# Mutating a minibinder against a bacterial DNA-binding response regulator

The target is a bacterial DNA-binding response regulator.

Target sequence: MPPIRHIAERNQDENHPPRRILVADDDPSIATLIQLTLNGPRYEVVAASNGLEALTLFAEQSFDMVVLDVMMPYVDGFDACQRIRDQSDIPIVILTSRDGTDDVVHGFELGADDYITKPFRTAELLARVEAILRRVEGYKSRLAPPVVRVGPIEIDAPRHRVTVRGQEVNLTPMEFELLYFLAANAGQVFDREALFREVWGYDYVGETNLVDVCVRRLREKIEETPSRPRLIVTIRGVGYKLSEG

Starting binder sequence: MSERERLEADYRYLMRLRKRNVERLAELRDMEEEAKRRGESRGRVRYLKRKVEEKYEIVLDLAEFIREKIERM

Structure prediction before any mutation:
Amino acid sequence: MPPIRHIAERNQDENHPPRRILVADDDPSIATLIQLTLNGPRYEVVAASNGLEALTLFAEQSFDMVVLDVMMPYVDGFDACQRIRDQSDIPIVILTSRDGTDDVVHGFELGADDYITKPFRTAELLARVEAILRRVEGYKSRLAPPVVRVGPIEIDAPRHRVTVRGQEVNLTPMEFELLYFLAANAGQVFDREALFREVWGYDYVGETNLVDVCVRRLREKIEETPSRPRLIVTIRGVGYKLSEG
Amino acid sequence: MSERERLEADYRYLMRLRKRNVERLAELRDMEEEAKRRGESRGRVRYLKRKVEEKYEIVLDLAEFIREKIERM
């Protein structure tokens, strides 16, 4: 019997280029600290000192993730988030202060996938970056979950493709995760705490409706009439479900 | 350069950054006291202090993370 030489050869030749992460923060040492936190050949940090520079770099280079400090004195941090999301579905993580609850909600409304509060712990930052990148890459691997069909929705996770009524829909990483979770559990109702924990992978410690923001964005993309949703249904006083039929 | 040598260099960099942050906080405290003596607004100085304090906490946590990694090598 031939050895498994073929598998080993393909894996060795697939040396992963570093993941390129764009970091926008007006303090240049934040980008350096993030680079040191991500220490190793897996990651390359490219720094921008403001939103305009972030947009310029994003237009000129390819990135796997963007980390934006939306608490900079300039408003262009949110402008950068919006403009990047208008042209890309890559992961966007916002940096904010502990007092930045309204800015977290605003970032999510603009399509951010997650947030990190400054000061951040090394382990937290590393875990967040690895988790969101692993989810995006996991959908491209052979180990990705199978195709899920619920009513007019078809999710082909290995191909990172979603169709609704036969029309392809582009979702951000967390919109995809939310839809996939609801579809895999079609007919079951989940409250906001459970949804955040299951989809984002940690417990949210705040008073805001981040799940509601993601649901609204998802409804805009998949419902025929987002203001009268028939797929992602609100169960008043309880939470959300994906309708089975 | 070996992984241990890189980590040790990073640790030394973080210790220098820690020192600069301590010095900056002292400067900002002096500026706040001068503004108080002159009856001037202290809002901007307080804002800058919070930013430096946030960075200082990040630096300390990362330095400890790296120190522990070196000790396990």

All structures and binding changes described here come from computational prediction, and none is measured.

## Step 1: D61E + I66M

D61E + I66M is expected to reduce affinity. On the binder's second helix, Asp61 forms a salt bridge with target Arg121 and hydrogen bonds with target Thr122. The longer glutamate keeps the hydrogen bonds but loses Arg121. Binder Met66 gains contact with target Leu36, and binder Lys51 finds new salt bridges, but these apparently do not compensate. The starting design is kept.

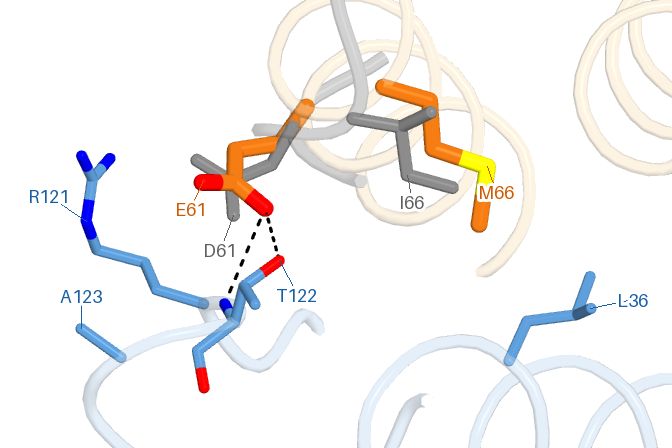
D61E + I66M near target Leu36, Arg121 and Thr122, with old side chains in gray, new ones in orange and target residues in blue. Only one of the repeated predictions is pictured each time, with dashes for its possible hydrogen bonds; a bond that most other predictions lack is treated as absent in the text.

## Step 2: L14F + I58L

With L14F + I58L, predicted binding is much weaker. Leu14, on the binder's first helix, originally rests against target Leu36, while Ile58, on the second, sits among target Leu33, Pro119 and Phe120. The variant cannot be placed reliably on the target. Both replacements are hydrophobic, so size or shape may be the problem, at either position.

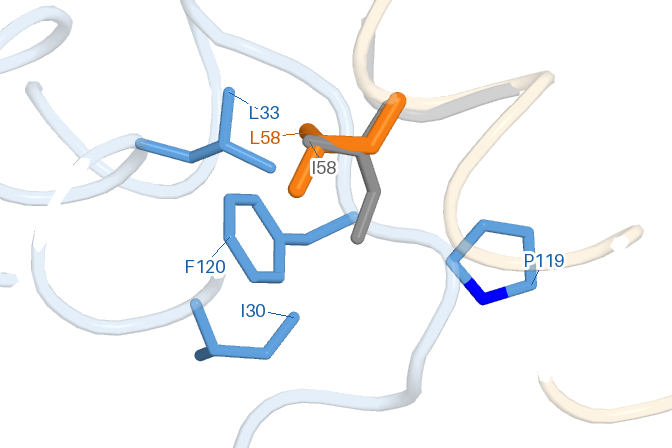
I58L beside target Leu33, Pro119 and Phe120, with the variant superimposed on the earlier design's pose.

## Step 3: R20E + E54D

R20E + E54D is expected to enhance affinity. Binder position 20 has no lasting target contact before or after. Binder Asp54 lies against target Lys118 and Pro119, as the glutamate did, but binder Lys51 no longer sits close to the like-charged Lys118. Relief of that repulsion may help, although the two mutations are not separated. This becomes the best design so far.

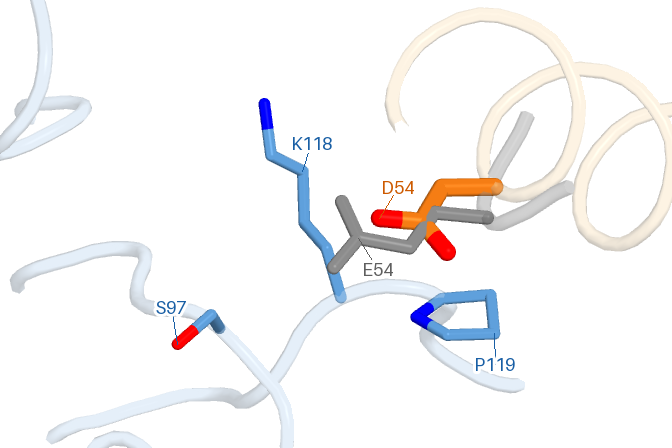
E54D beside target Ser97, Lys118 and Pro119.

## Step 4: D54E + K69V

D54E + K69V gives a design expected to be a much weaker binder. Binder Glu54 still touches target Lys118 and Pro119, but the unfavorable approach of binder Lys51 to Lys118 returns. Binder Val69 also loses the lysine's marginal contact with target Asn39. The result is consistent with a preference for the shorter acid at 54, though K69V may share the cost. Asp54 and Lys69 stay.

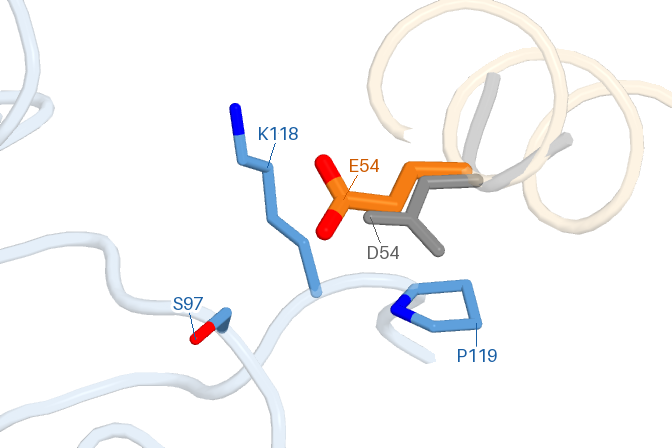
D54E beside target Ser97, Lys118 and Pro119.

## Step 5: L7F + I58M

L7F + I58M is predicted to be harmless, with no clear gain. On the binder's first helix, Phe7 makes fuller contact with target Asn39 than leucine did. Binder Met58 keeps target Pro119 and Phe120 and trades Leu33 for Ile30, while binder Leu17 also loses Leu33. The flexible, nonpolar methionine seems to fit, unless Phe7 masks a loss. Neither mutation is carried forward.

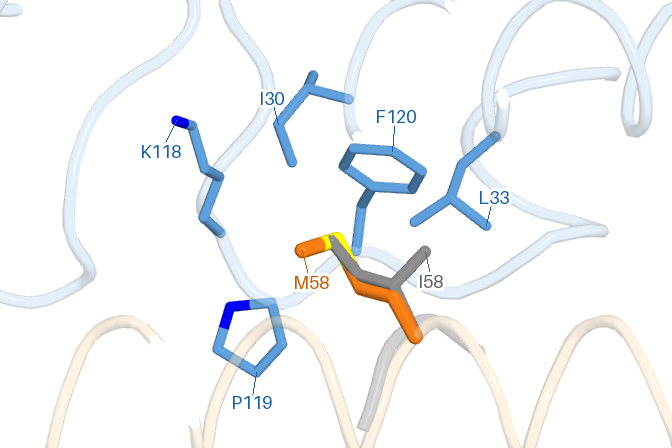
I58M among target Ile30, Leu33, Pro119 and Phe120.

## Step 6: K51E + I58K

K51E + I58K is expected to reduce affinity sharply. In the best design so far, binder Lys51 forms a salt bridge with target Asp26, and binder Ile58 fills a hydrophobic site. The variant has no dependable modelled position, so its contacts are unknown. An acid facing Asp26 and a charge among nonpolar residues are both plausible causes.

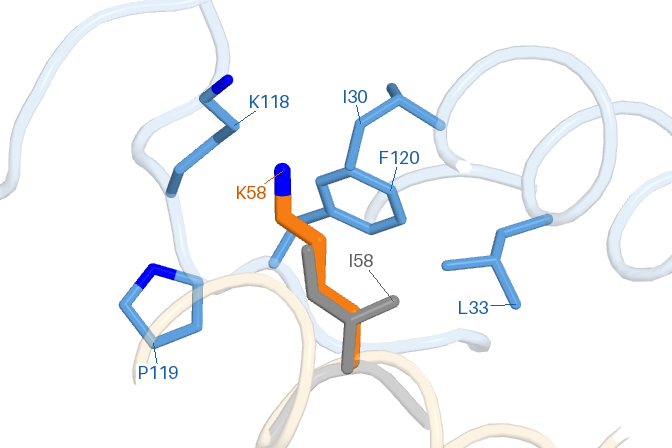
I58K near target Leu33, Pro119 and Phe120, with the variant overlaid on the earlier design's pose.

## Step 7: K51S + D54F

Predicted binding is weaker with K51S + D54F. Binder Ser51 gives up the salt bridge to target Asp26, and binder Leu17 loses target Leu33. Binder Phe54 still lies against target Lys118 and Pro119, but an aromatic ring cannot complement the lysine's charge as aspartate can. Any of these changes could contribute, and the variant is dropped.

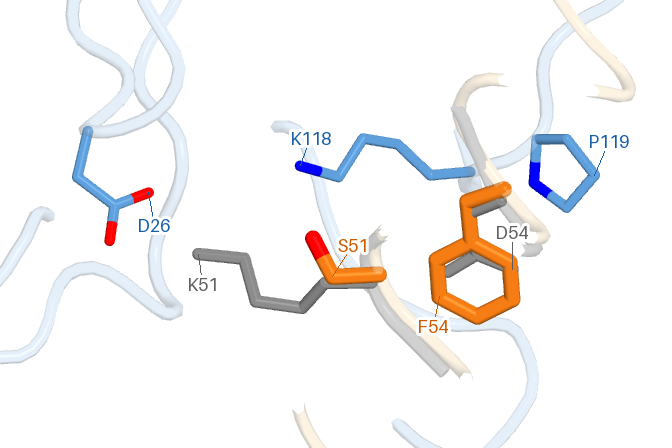
K51S + D54F near target Asp26, Lys118 and Pro119.

## Step 8: K55N + I58V

K55N + I58V is predicted to be very harmful. On the binder's second helix, Lys55 normally forms a salt bridge with target Asp27 and a hydrogen bond with target Ser29. Asparagine is shorter and uncharged, and valine offers the hydrophobic site at 58 one carbon fewer. Either could undermine the interface, but the variant's placement is too uncertain to show how.

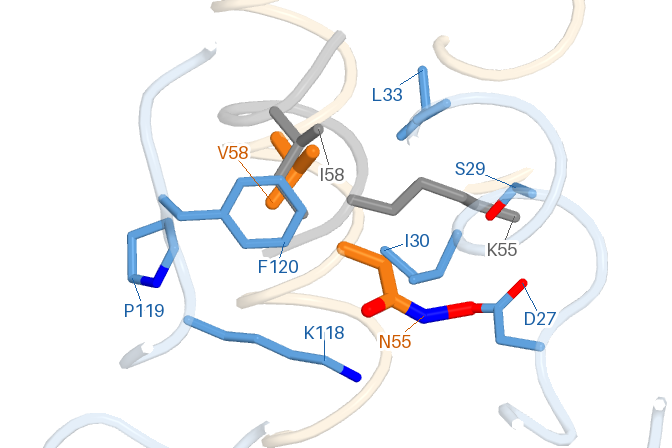
K55N + I58V near target Asp27, Ser29, Leu33, Pro119 and Phe120.

## Step 9: E23A + R38K + Y47T + E64Q

The variant carrying E23A + R38K + Y47T + E64Q is expected to be a stronger binder. Of these four binder residues, only Tyr47 reaches the target, brushing Met71, and none of the replacements makes a lasting contact. The contacts do not explain the gain. The salt bridge from binder Lys51 to target Asp26 even disappears, which suggests it is dispensable. All four mutations enter the best design so far.

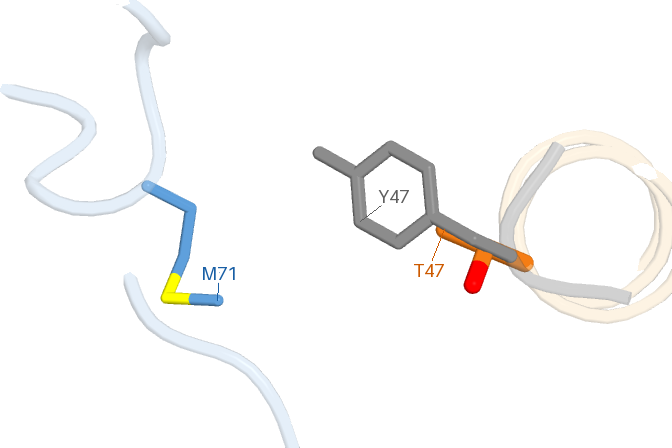
Y47T near target Met71.

## Step 10: L62Q + F65N

L62Q + F65N is expected to reduce affinity greatly. On the binder's second helix, Leu62 lies against target Leu36, Thr37 and Thr122, and Phe65 covers target Thr122 and Leu126. Gln62 instead touches Leu33 and forms hydrogen bonds with its backbone and with Thr37, while Asn65 bonds to Thr122. These polar contacts appear to be a poor substitute for nonpolar packing, even with the binder's Lys51 salt bridge restored.

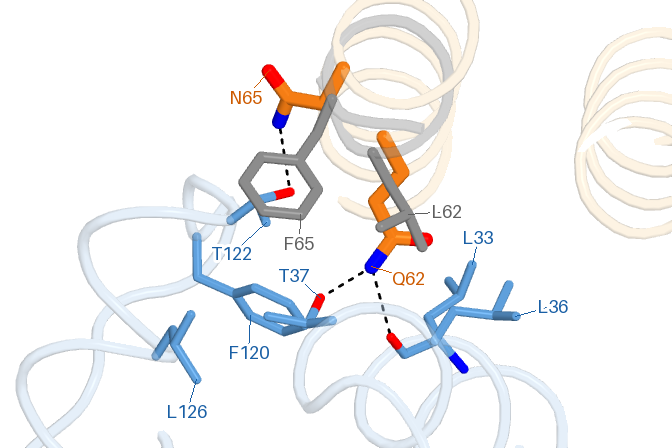
L62Q + F65N among target Leu33, Leu36, Thr37, Thr122 and Leu126.

## Step 11: L62F + F65M

For L62F + F65M, predicted binding is far weaker. Binder Phe62 reaches the same three target residues as leucine, but binder Met65 only grazes target Thr122 and loses Leu126. On the first helix, binder Leu14 loses target Leu36 as binder Leu17 gains target Ser29, perhaps because the bulkier Phe62 shifts the fit. Hydrophobic character alone seems insufficient for this pair.

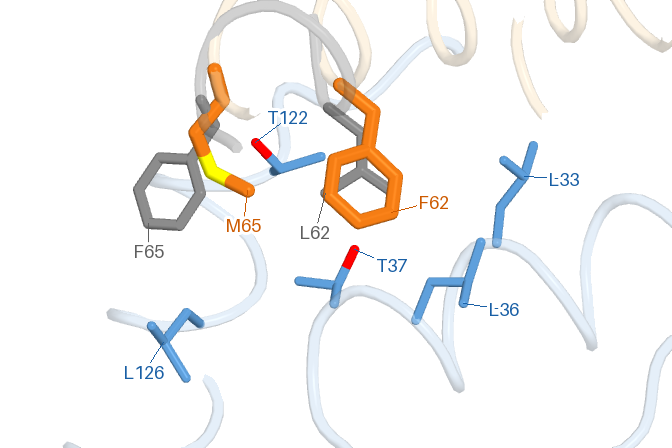
L62F + F65M among target Leu36, Thr37, Thr122 and Leu126.

## Step 12: L14I + L17A + L62I + F65Y

L14I + L17A + L62I + F65Y is predicted to be harmful. Binder Ile14 makes only glancing contact with target Leu33 and Leu36, and binder Ala17 no longer reaches Leu33. Binder Ile62 exchanges the leucine's three target partners for Leu33 alone, while binder Tyr65 keeps target Thr122 but loses Leu126. Packing thins on both helices, so no single mutation can be blamed.

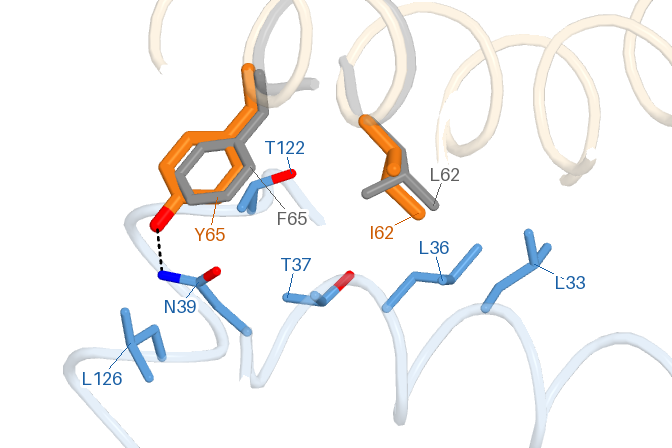
L62I + F65Y near target Leu33, Leu36, Thr122 and Leu126.

## Step 13: L14M + I58Q

L14M + I58Q yields what is expected to be a far weaker binder. Binder Met14 contacts target Leu33 in place of Leu36. Binder Gln58 keeps target Pro119 and Phe120 and adds a hydrogen bond to the Phe120 backbone, but both it and binder Leu17 lose Leu33. Those same losses are tolerated in the Met58 variant, which points to the polar amide, or to Met14, as the likelier cause.

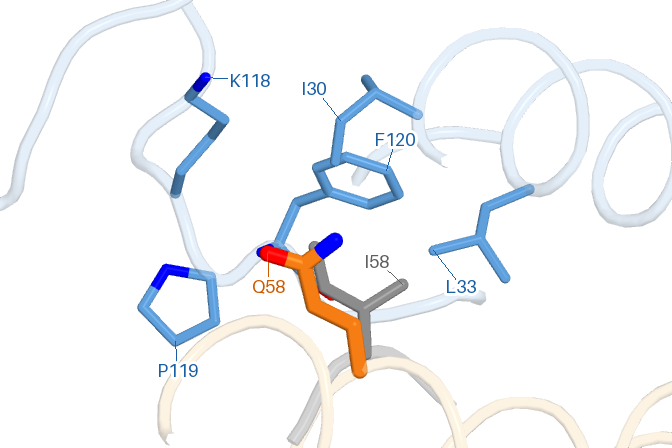
I58Q among target Ile30, Leu33, Pro119 and Phe120.

## Step 14: D10K + D54E

D10K + D54E is expected to reduce affinity. On the binder's first helix, Lys10 keeps the aspartate's contact with target Leu36 and adds a hydrogen bond to its backbone. Binder Glu54 retains target Lys118 and Pro119. The contacts offer no clear cause, but this is the second variant to fare worse with glutamate restored at 54. Both aspartates stay.

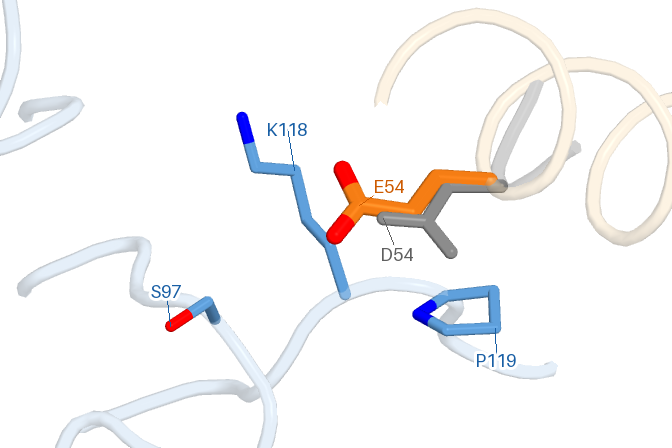
D54E next to target Ser97, Lys118 and Pro119.

## Step 15: Y13W + V59A

Y13W + V59A is predicted to be helpful. On the binder's first helix, Tyr13 lies against target Thr32 and Leu36, and the larger tryptophan extends to Leu33 as well. On the second, Ala59 keeps only a trace of the valine's contact with Leu33, and binder Leu14 loses Leu36. The broad indole ring may take over this surface, with alanine perhaps making room, but neither mutation is tested alone. Both are kept.

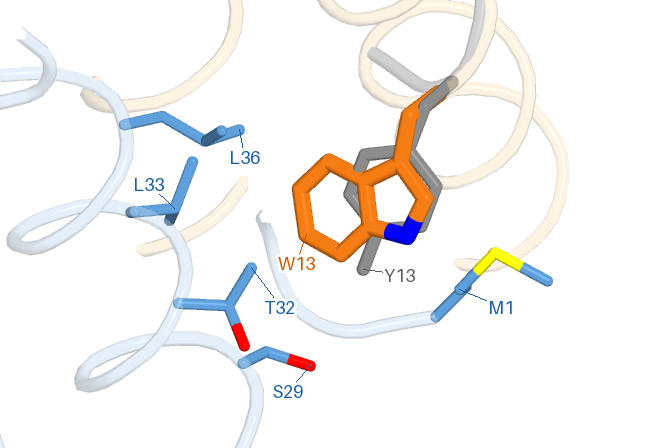
Y13W against target Thr32, Leu33 and Leu36.

## The final design

The design from step 15 is the best overall, and its predicted binding is much stronger than that of the starting design, with a confidently modelled interface. It carries Y13W + R20E + E23A + R38K + Y47T + E54D + V59A + E64Q.

Final binder sequence: MSERERLEADYRWLMRLRKENVARLAELRDMEEEAKRKGESRGRVRTLKRKVEDKYEIALDLAQFIREKIERM

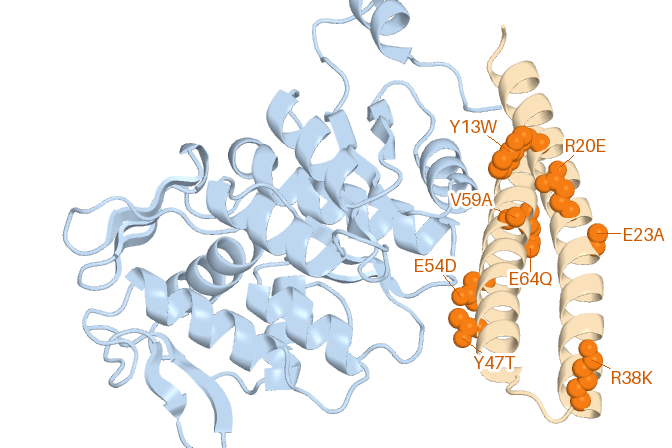
The final complex, with the target in pale blue, the binder in pale orange and side chains that differ from the start as orange spheres.

## What the target wants from a binder

The predictions favor close nonpolar packing on the target helix bearing Leu33 and Leu36 and on the neighboring stretch from Pro119 to Leu126. Binder Trp13 and Leu17 supply this from the first helix, and Ile58, Leu62 and Phe65 from the second. Position 13 suits a large aromatic ring, here paired with a small residue at 59. Position 58 suits isoleucine, with methionine apparently tolerated, and no tested alternative matches leucine at 62 with phenylalanine at 65.

Around this core, the predictions favor aspartate at binder position 54 beside target Pro119, lysine at 55 to pair with target Asp27, and aspartate at 61 against target Arg121 and Thr122. Binder Asp10 adds a hydrogen bond to target Asn39, and binder Glu57 rests on Pro119.

The changes to avoid are polar or charged residues at binder positions 58, 62 and 65, even when they add hydrogen bonds, and longer acids at 54 and 61. A positive charge near target Lys118 also appears unfavorable, and even conservative hydrophobic swaps in the core accompany large predicted losses. Because every step combines mutations, these preferences for individual positions remain inferences.